# Designing a Minibinder Against Ribosomal Protein uS8

The target was uS8, an RNA-binding protein of the small ribosomal subunit.

Target sequence: MRLDPLADALTVISNASMVGKNEVTVRIASKLLGRVLKILKDEGYIGDFEFIEDGRGNAFKVKLIGRINKIGAIKPRFKVKKDEFEYWERRYLPAENVGILIVSTSKGVMTNRDAKKMGIGGVLIAYCY

The starting binder was a helical miniprotein of 63 residues: SEEFLRQADEYVDNEQYDEASELMLEEIKGMNGLEVEAYAQYIEDEEIQILINIVFDEALEAQ

Predicted starting complex, target first:
Amino acid sequence: MRLDPLADALTVISNASMVGKNEVTVRIASKLLGRVLKILKDEGYIGDFEFIEDGRGNAFKVKLIGRINKIGAIKPRFKVKKDEFEYWERRYLPAENVGILIVSTSKGVMTNRDAKKMGIGGVLIAYCY
Amino acid sequence: SEEFLRQADEYVDNEQYDEASELMLEEIKGMNGLEVEAYAQYIEDEEIQILINIVFDEALEAQ
Repeated sequence: MRLDPLADALTVISNASMVGKNEVTVRIASKLLGRVLKILKDEGYIGDFEFIEDGRGNAFKVKLIGRINKIGAIKPRFKVKKDEFEYWERRYLPAENVGILIVSTSKGVMTNRDAKKMGIGGVLIAYCY
Repeated sequence: SEEFLRQADEYVDNEQYDEASELMLEEIKGMNGLEVEAYAQYIEDEEIQILINIVFDEALEAQ
């Protein structure tokens, strides 16, 4: 039974990055993970990734480029109002304007910067720096 | 219901978040916060599970 697929997947990525691997196959292939991976790529933390289907179920193959210092799921998934992002940035990120929070909103999954720009809140799901 | 989940999944896959929100509000119509939370816990798709709670909370704040 899978209790928190996103958290499990980000742990796999974190462990692979910490030991310096150039690539990791994540066998926990949720659609939410796919959205998170796209953000990580667009922000420059990982390289390309691809969705694969093999005899063991769906997976993502993720290229690692040595730019992740820390990555993890945020648990519990704290609610954040549009004017509360700075509080959570200080708790999870190492410095002003360093790293990202990944936020699920009623308008999609996005970074803290994009959510602030749109003037909306949501739910914190992950961080990366 | 299975039809709700199928339709919600389609809207979210196509990034039709306004349509997804309207569908979710109708699905949870008449539920209180505890009922929505319990309903969401049985949704396997994490994105839909999270989104339905967000939609509920926003609807409450609009009142």

The site on the target included a helix bearing K31, L32 and R35, a strand and loop running from S104 to V109, and the nearby residues P5, R77, K79 and V123. All structures and binding changes described here were predicted by computation, and none was observed experimentally.

At the start, D9 and D13 in the binder's first helix formed salt bridges with target K31, while Y17 and D18 in its second helix met target K107. The fourth helix lay across the site, pairing binder E46, E47 and D57 with target R77, R35 and K79, respectively. Its I50, L51 and I54 supplied nonpolar contacts around target S106 and V123.

## The outlying third helix and the contacts with the target helix

The first mutant combined E37R and Y42S, which pushed predicted binding upward. Both positions lay in the binder's third helix, and neither kept a contact with the target before or after. Binder E61 gained a salt bridge with target K79, so the benefit may have been indirect, although it could not be assigned to either edit. This mutant became the current lead, the design on which edits were made until a better one replaced it.

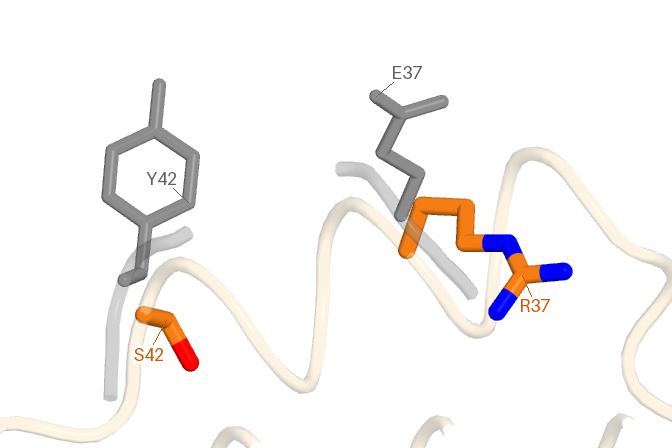
Binder edits E37R and Y42S are shown with old side chains gray and new ones orange; target residues, blue in close-ups, were too distant to be drawn here. Here and below, any dashes link polar atoms that lie close in one sampled model; only those that persist from model to model count as bonds in the text.

With M24I, E46D and N53L applied, predicted binding was roughly maintained. Binder E46 had rested against target P5 and L32 and paired with R77, but it also lay near the like charge of target D4. The shorter aspartate kept the L32 contact and exchanged the others for hydrogen bonds to S30 and the L32 backbone. Binder positions 24 and 53, in the second and fourth helices, stayed clear of the target. The edits were not kept.

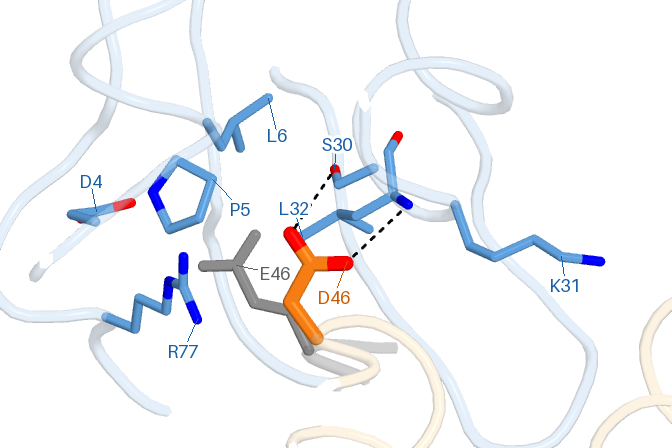
Binder edit E46D is shown with target D4, P5, S30, L32 and R77.

The mutant carrying V12T and E44A had a computed affinity similar to that of the current lead. Threonine resembles valine in shape but carries a hydroxyl group, and binder T12 added a hydrogen bond to target K31 while preserving its backbone bond to R35. Binder loop position 44 made no lasting contact in either form. The extra bond brought no evident net gain, and the current lead stood.

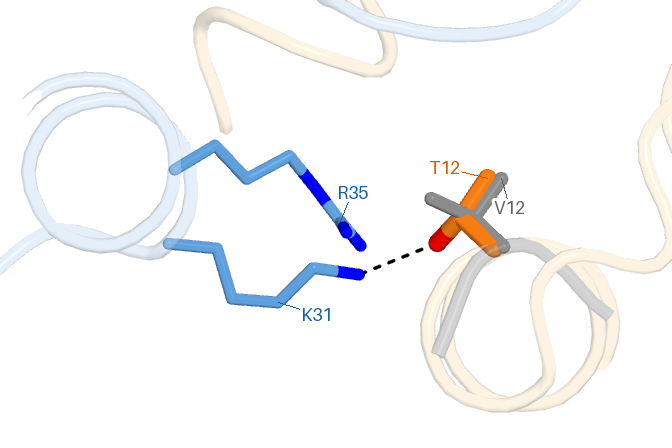
Binder edit V12T is shown beside target K31 and R35.

The pair E47Q and E58Q weakened predicted affinity. Each edit removed a negative charge from the binder's fourth helix with little change in size. At position 47, packing and a salt bridge with target R35 gave way to a hydrogen bond, whereas Q58 still bonded to target S106. The lost charge pair was the likelier cause, and a new bridge from binder E15 to R35 apparently did not make up for it. Both edits were dropped.

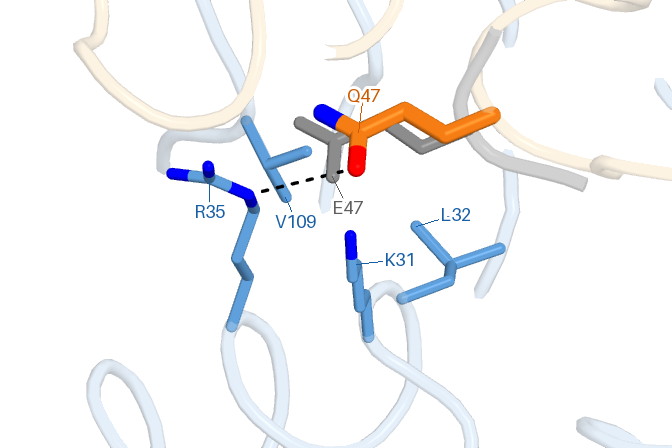
Binder edit E47Q is shown with target K31, L32, R35 and V109.

When V12T was joined with E46D, the mutant and the current lead were predicted to bind about equally. Binder T12 again reached target K31, and binder D46 again traded target P5 and R77 for hydrogen bonds to S30 and the L32 backbone. Gains and losses may have offset one another, and the current lead was unchanged.

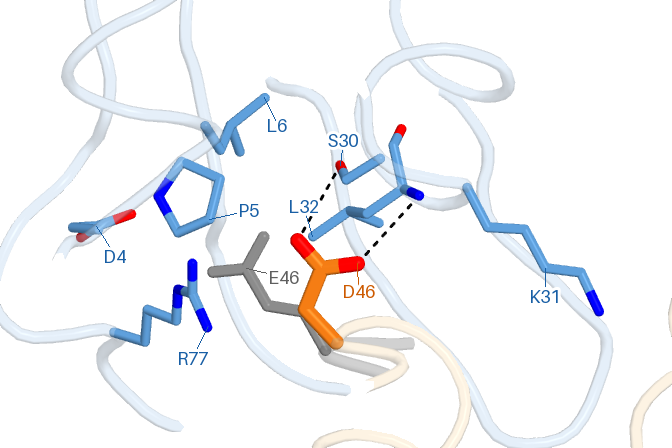
Binder edit E46D is shown among target P5, S30, K31, L32 and R77.

Together, V12T, E15G and L34Y favored binding in the model. This time binder T12 made only the backbone bond to target R35 that valine had made. Glycine at loop position 15 removed a glancing contact with R35, and position 34 in the third helix stayed off the target. The contacts did not explain the gain. All three edits passed into the current lead.

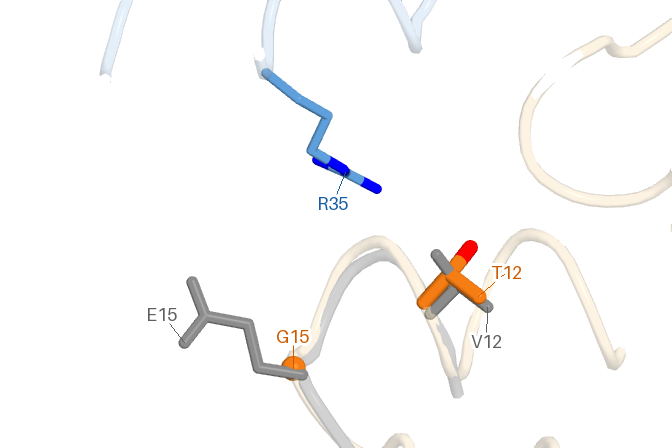
Binder edits V12T and E15G are shown near target R35.

## The acidic side chains and the target loop around S106

D13A and E61N pushed predicted binding downward. In the current lead, binder D13 formed salt bridges with target K31 and R35, whereas alanine only grazed R35. Near the end of the fourth helix, the neutral N61 lost the bridge to target K79. Binder E47 picked up K31 as binder D9 ceased to pack against it. Each edit had removed charge pairing, so either could have contributed, and neither was kept.

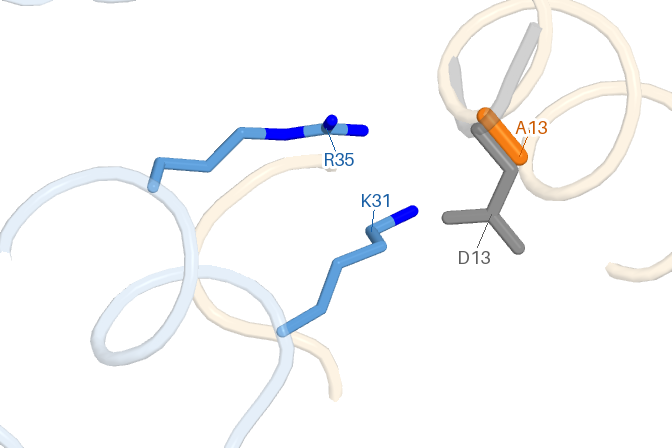
Binder edit D13A is shown with target K31 and R35.

With T12F and E46Y applied, expected binding was greatly reduced. Binder T12 had bonded through its backbone to target R35, and E46 had engaged target P5, L32, R77 and the L6 backbone. The mutant could not be placed reliably on the target, so its contacts were unknown. Crowding by the aromatic rings was possible but remained a conjecture. The mutant was set aside.

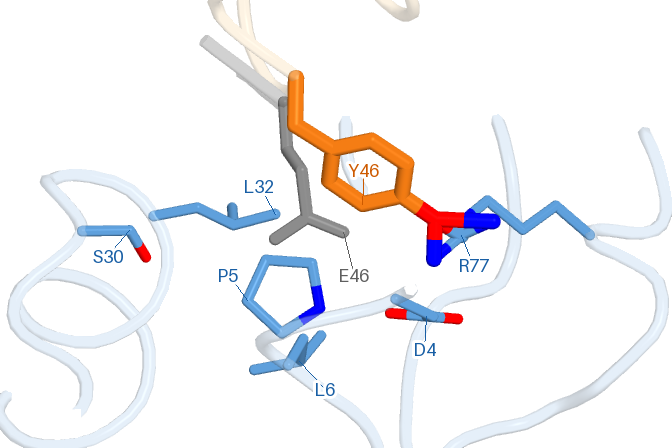
Binder edit E46Y is shown with target D4, P5, L6, L32 and R77.

The D18E and L51H mutant had a far lower computed affinity than the current lead. Glutamate preserved the charge at binder position 18 yet lost the salt bridge to target K107, suggesting that side-chain length mattered there. Histidine still lay against target S106, but it put a polar ring where leucine had offered a nonpolar surface. The two effects could not be separated, and both edits were discarded.

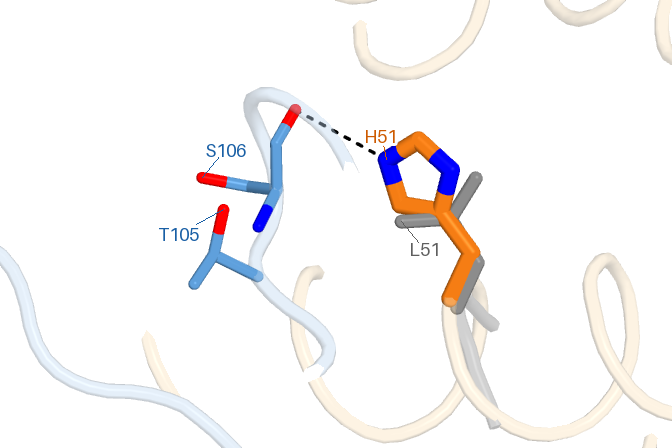
Binder edit L51H is shown beside target T105 and S106.

Y17L with E47Y sharply weakened predicted affinity. The ring of binder Y17 had covered target K107 and G108, while leucine reached only K107. Tyrosine at position 47 touched target L32, R35 and V109 but could not form the salt bridge to R35. Binder D13 also lost its bridge to that arginine, and binder L51 left target S106. Added packing seemed a poor substitute for charge pairing, and the current lead was retained.

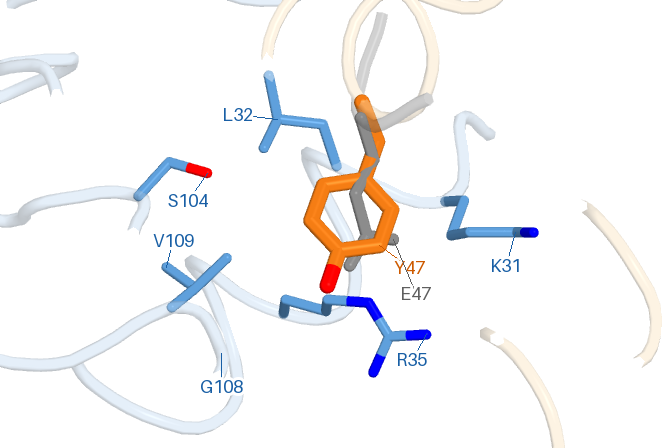
Binder edit E47Y is shown with target K31, L32, R35 and V109.

The mutant bearing D13W and E46Y was predicted to bind much more weakly than the current lead. Tryptophan lay against target K31 without the salt bridges that aspartate had made. Tyrosine gave up target L32 and R77 for the stretch from R2 to P5, where it bonded to the L3 backbone. Binder Y17 gained a hydrogen bond to target R35, but the new contacts apparently could not replace acidic groups on this basic surface. Neither edit was adopted.

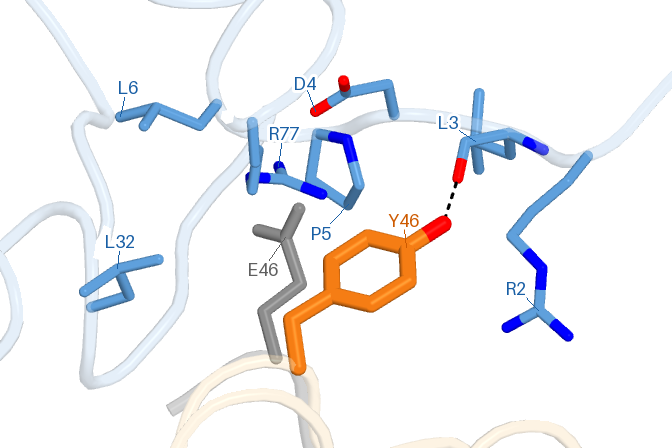
Binder edit E46Y is shown with target R2, L3, D4, P5, L32 and R77.

Y17F, E46G and L51F strongly disfavored binding in the model. The phenylalanines preserved the earlier packing, F17 against target K107 and G108 and F51 against S106. Glycine lost all the steady contacts of E46 and, being flexible, may also have loosened the fourth helix, where binder D57 lost its bridge to target K79. E46G was the most obvious suspect, though it was not tested alone. The edits were dropped.

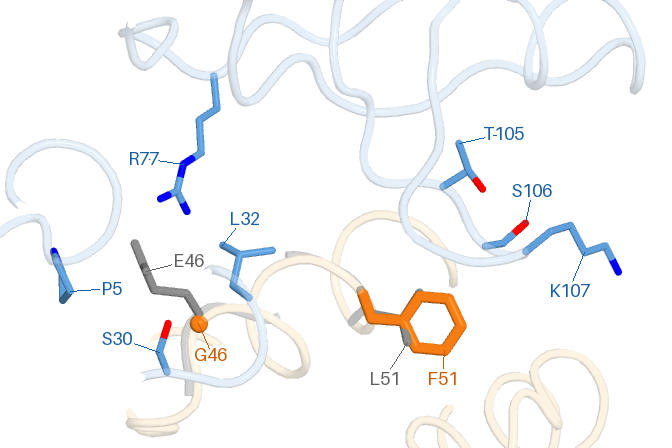
Binder edits E46G and L51F are shown with target P5, L32, R77 and S106.

## Along the fourth helix and its adjoining loop

I54V, E58Q and E61Y drove predicted binding steeply downward. Binder I54 had nestled against target S104, T105, S106 and V123, while E58 bonded to S106 and E61 paired with K79. No dependable bound arrangement emerged for the mutant. Trimming a well-packed side chain while removing negative charge could account for the decline, but there were no new contacts to confirm this. The current lead remained in place.

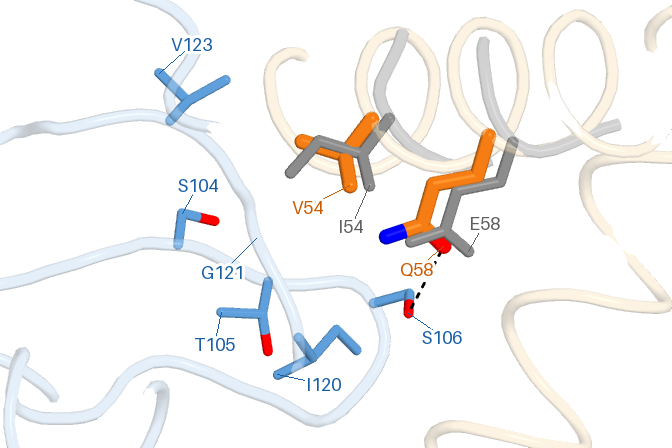
Binder edits I54V and E58Q are shown with target S104, T105, S106 and V123.

With D45H and E61K applied, modelled binding was reduced. Histidine in the binder loop made fuller contact with target K31 than aspartate had, while binder D9 lost its packing there. Lysine at position 61 broke the salt bridge with target K79 and merely brushed K81. Both edits made the binder less negative beside target lysines, a plausible reason for the loss, and neither was carried forward.

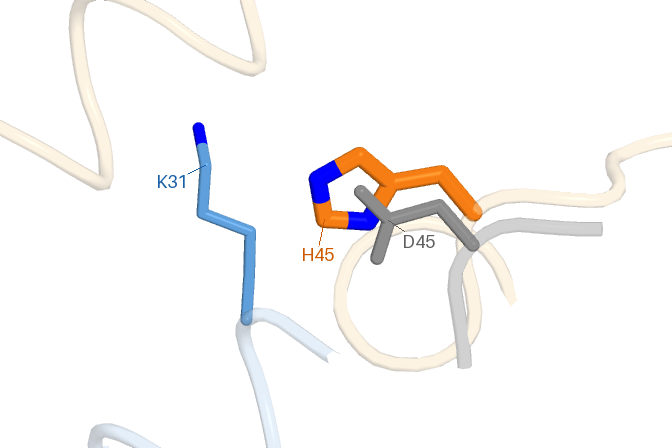
Binder edit D45H is shown next to target K31.

For the E46D and L51P mutant, computed affinity was far lower than for the current lead. Binder D46 held on to target L32 and R77, but P51 lost leucine's packing against target S106 and only skimmed S104 and T105. Other contacts shifted too, with binder S21 reaching the S106 backbone. Proline lacks the amide hydrogen needed within a helix, and E46D had been tolerated earlier, so distortion by L51P was the likely cause. The mutant was rejected.

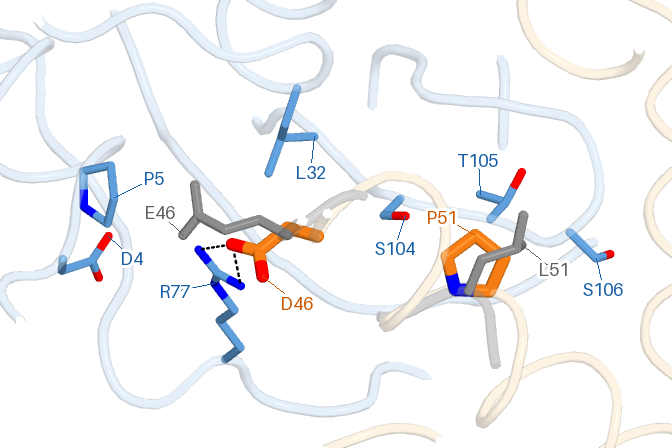
Binder edits E46D and L51P are shown with target L32, R77, S104, T105 and S106.

E46D with N53L improved predicted affinity. Binder D46 left target P5, L6, R77 and the like charge of D4, and hydrogen-bonded to S30 and the backbone of K31 and L32. Such bonds suit a short carboxylate, because the beginning of a helix exposes backbone amides. Binder D45 and E47 closed against K31, although packing was lost between binder D9, E47 and I50 and target K31, L32 and V123, respectively. L53 made no steady target contact, but leucine favors a helix more than asparagine does.

The same pair had brought no gain alongside M24I in an earlier lead, so its benefit appeared to depend on the surrounding sequence. Both edits were kept.

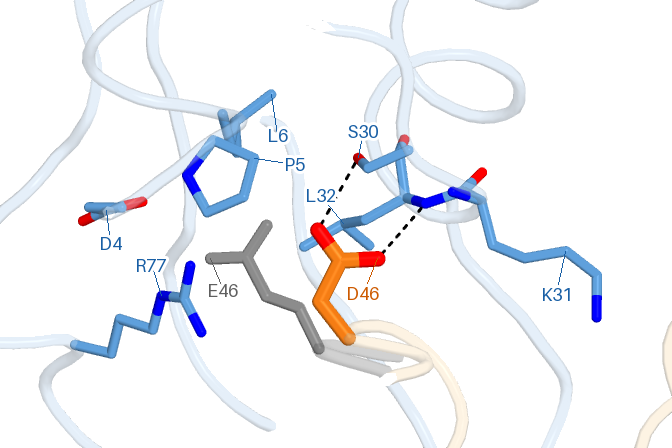
Binder edit E46D is shown with target D4, S30, K31, L32 and R77.

## The interface as a whole

That mutant was the best design overall and was predicted to bind far better than the start. It carried V12T, E15G, L34Y, E37R, Y42S, E46D and N53L, of which only T12 and D46 made steady contact with the target.

Final sequence: SEEFLRQADEYTDNGQYDEASELMLEEIKGMNGYEVRAYAQSIEDDEIQILILIVFDEALEAQ

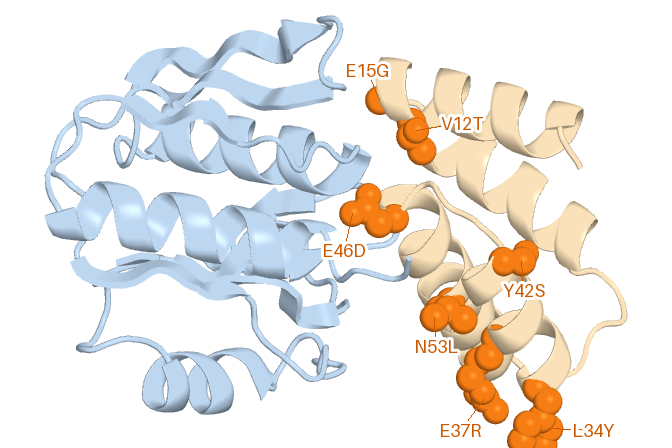
The final complex is shown with the target pale blue, the binder pale orange and the side chains that differ from the start as orange spheres.

The predictions favored an acidic binder face around target K31 and R35, supplied by D9, D13, D45 and E47 and supported by the backbone of T12. Binder position 46 accepted either acidic residue, with aspartate bonding to the beginning of the target helix in the best design. Against the target loop from S106 to G108, that design retained the aromatic Y17, the short acidic D18 and the hydrogen-bonding E58. Aliphatic binder residues provided further packing, with I50 on target R77, L51 on S106, and I54 across S104 to S106 and V123. Every mutant that replaced binder E61 fared worse, although each carried other edits and its bridge to target K79 was not among the final contacts.

Because edits always came in groups, these preferences remained inferences. On that evidence, the predictions favored keeping the acidic contacts and an intact, aliphatic face on the fourth helix, and avoiding neutral or basic replacements for those acids, tyrosine or glycine at position 46, and aromatic rings or proline at position 51.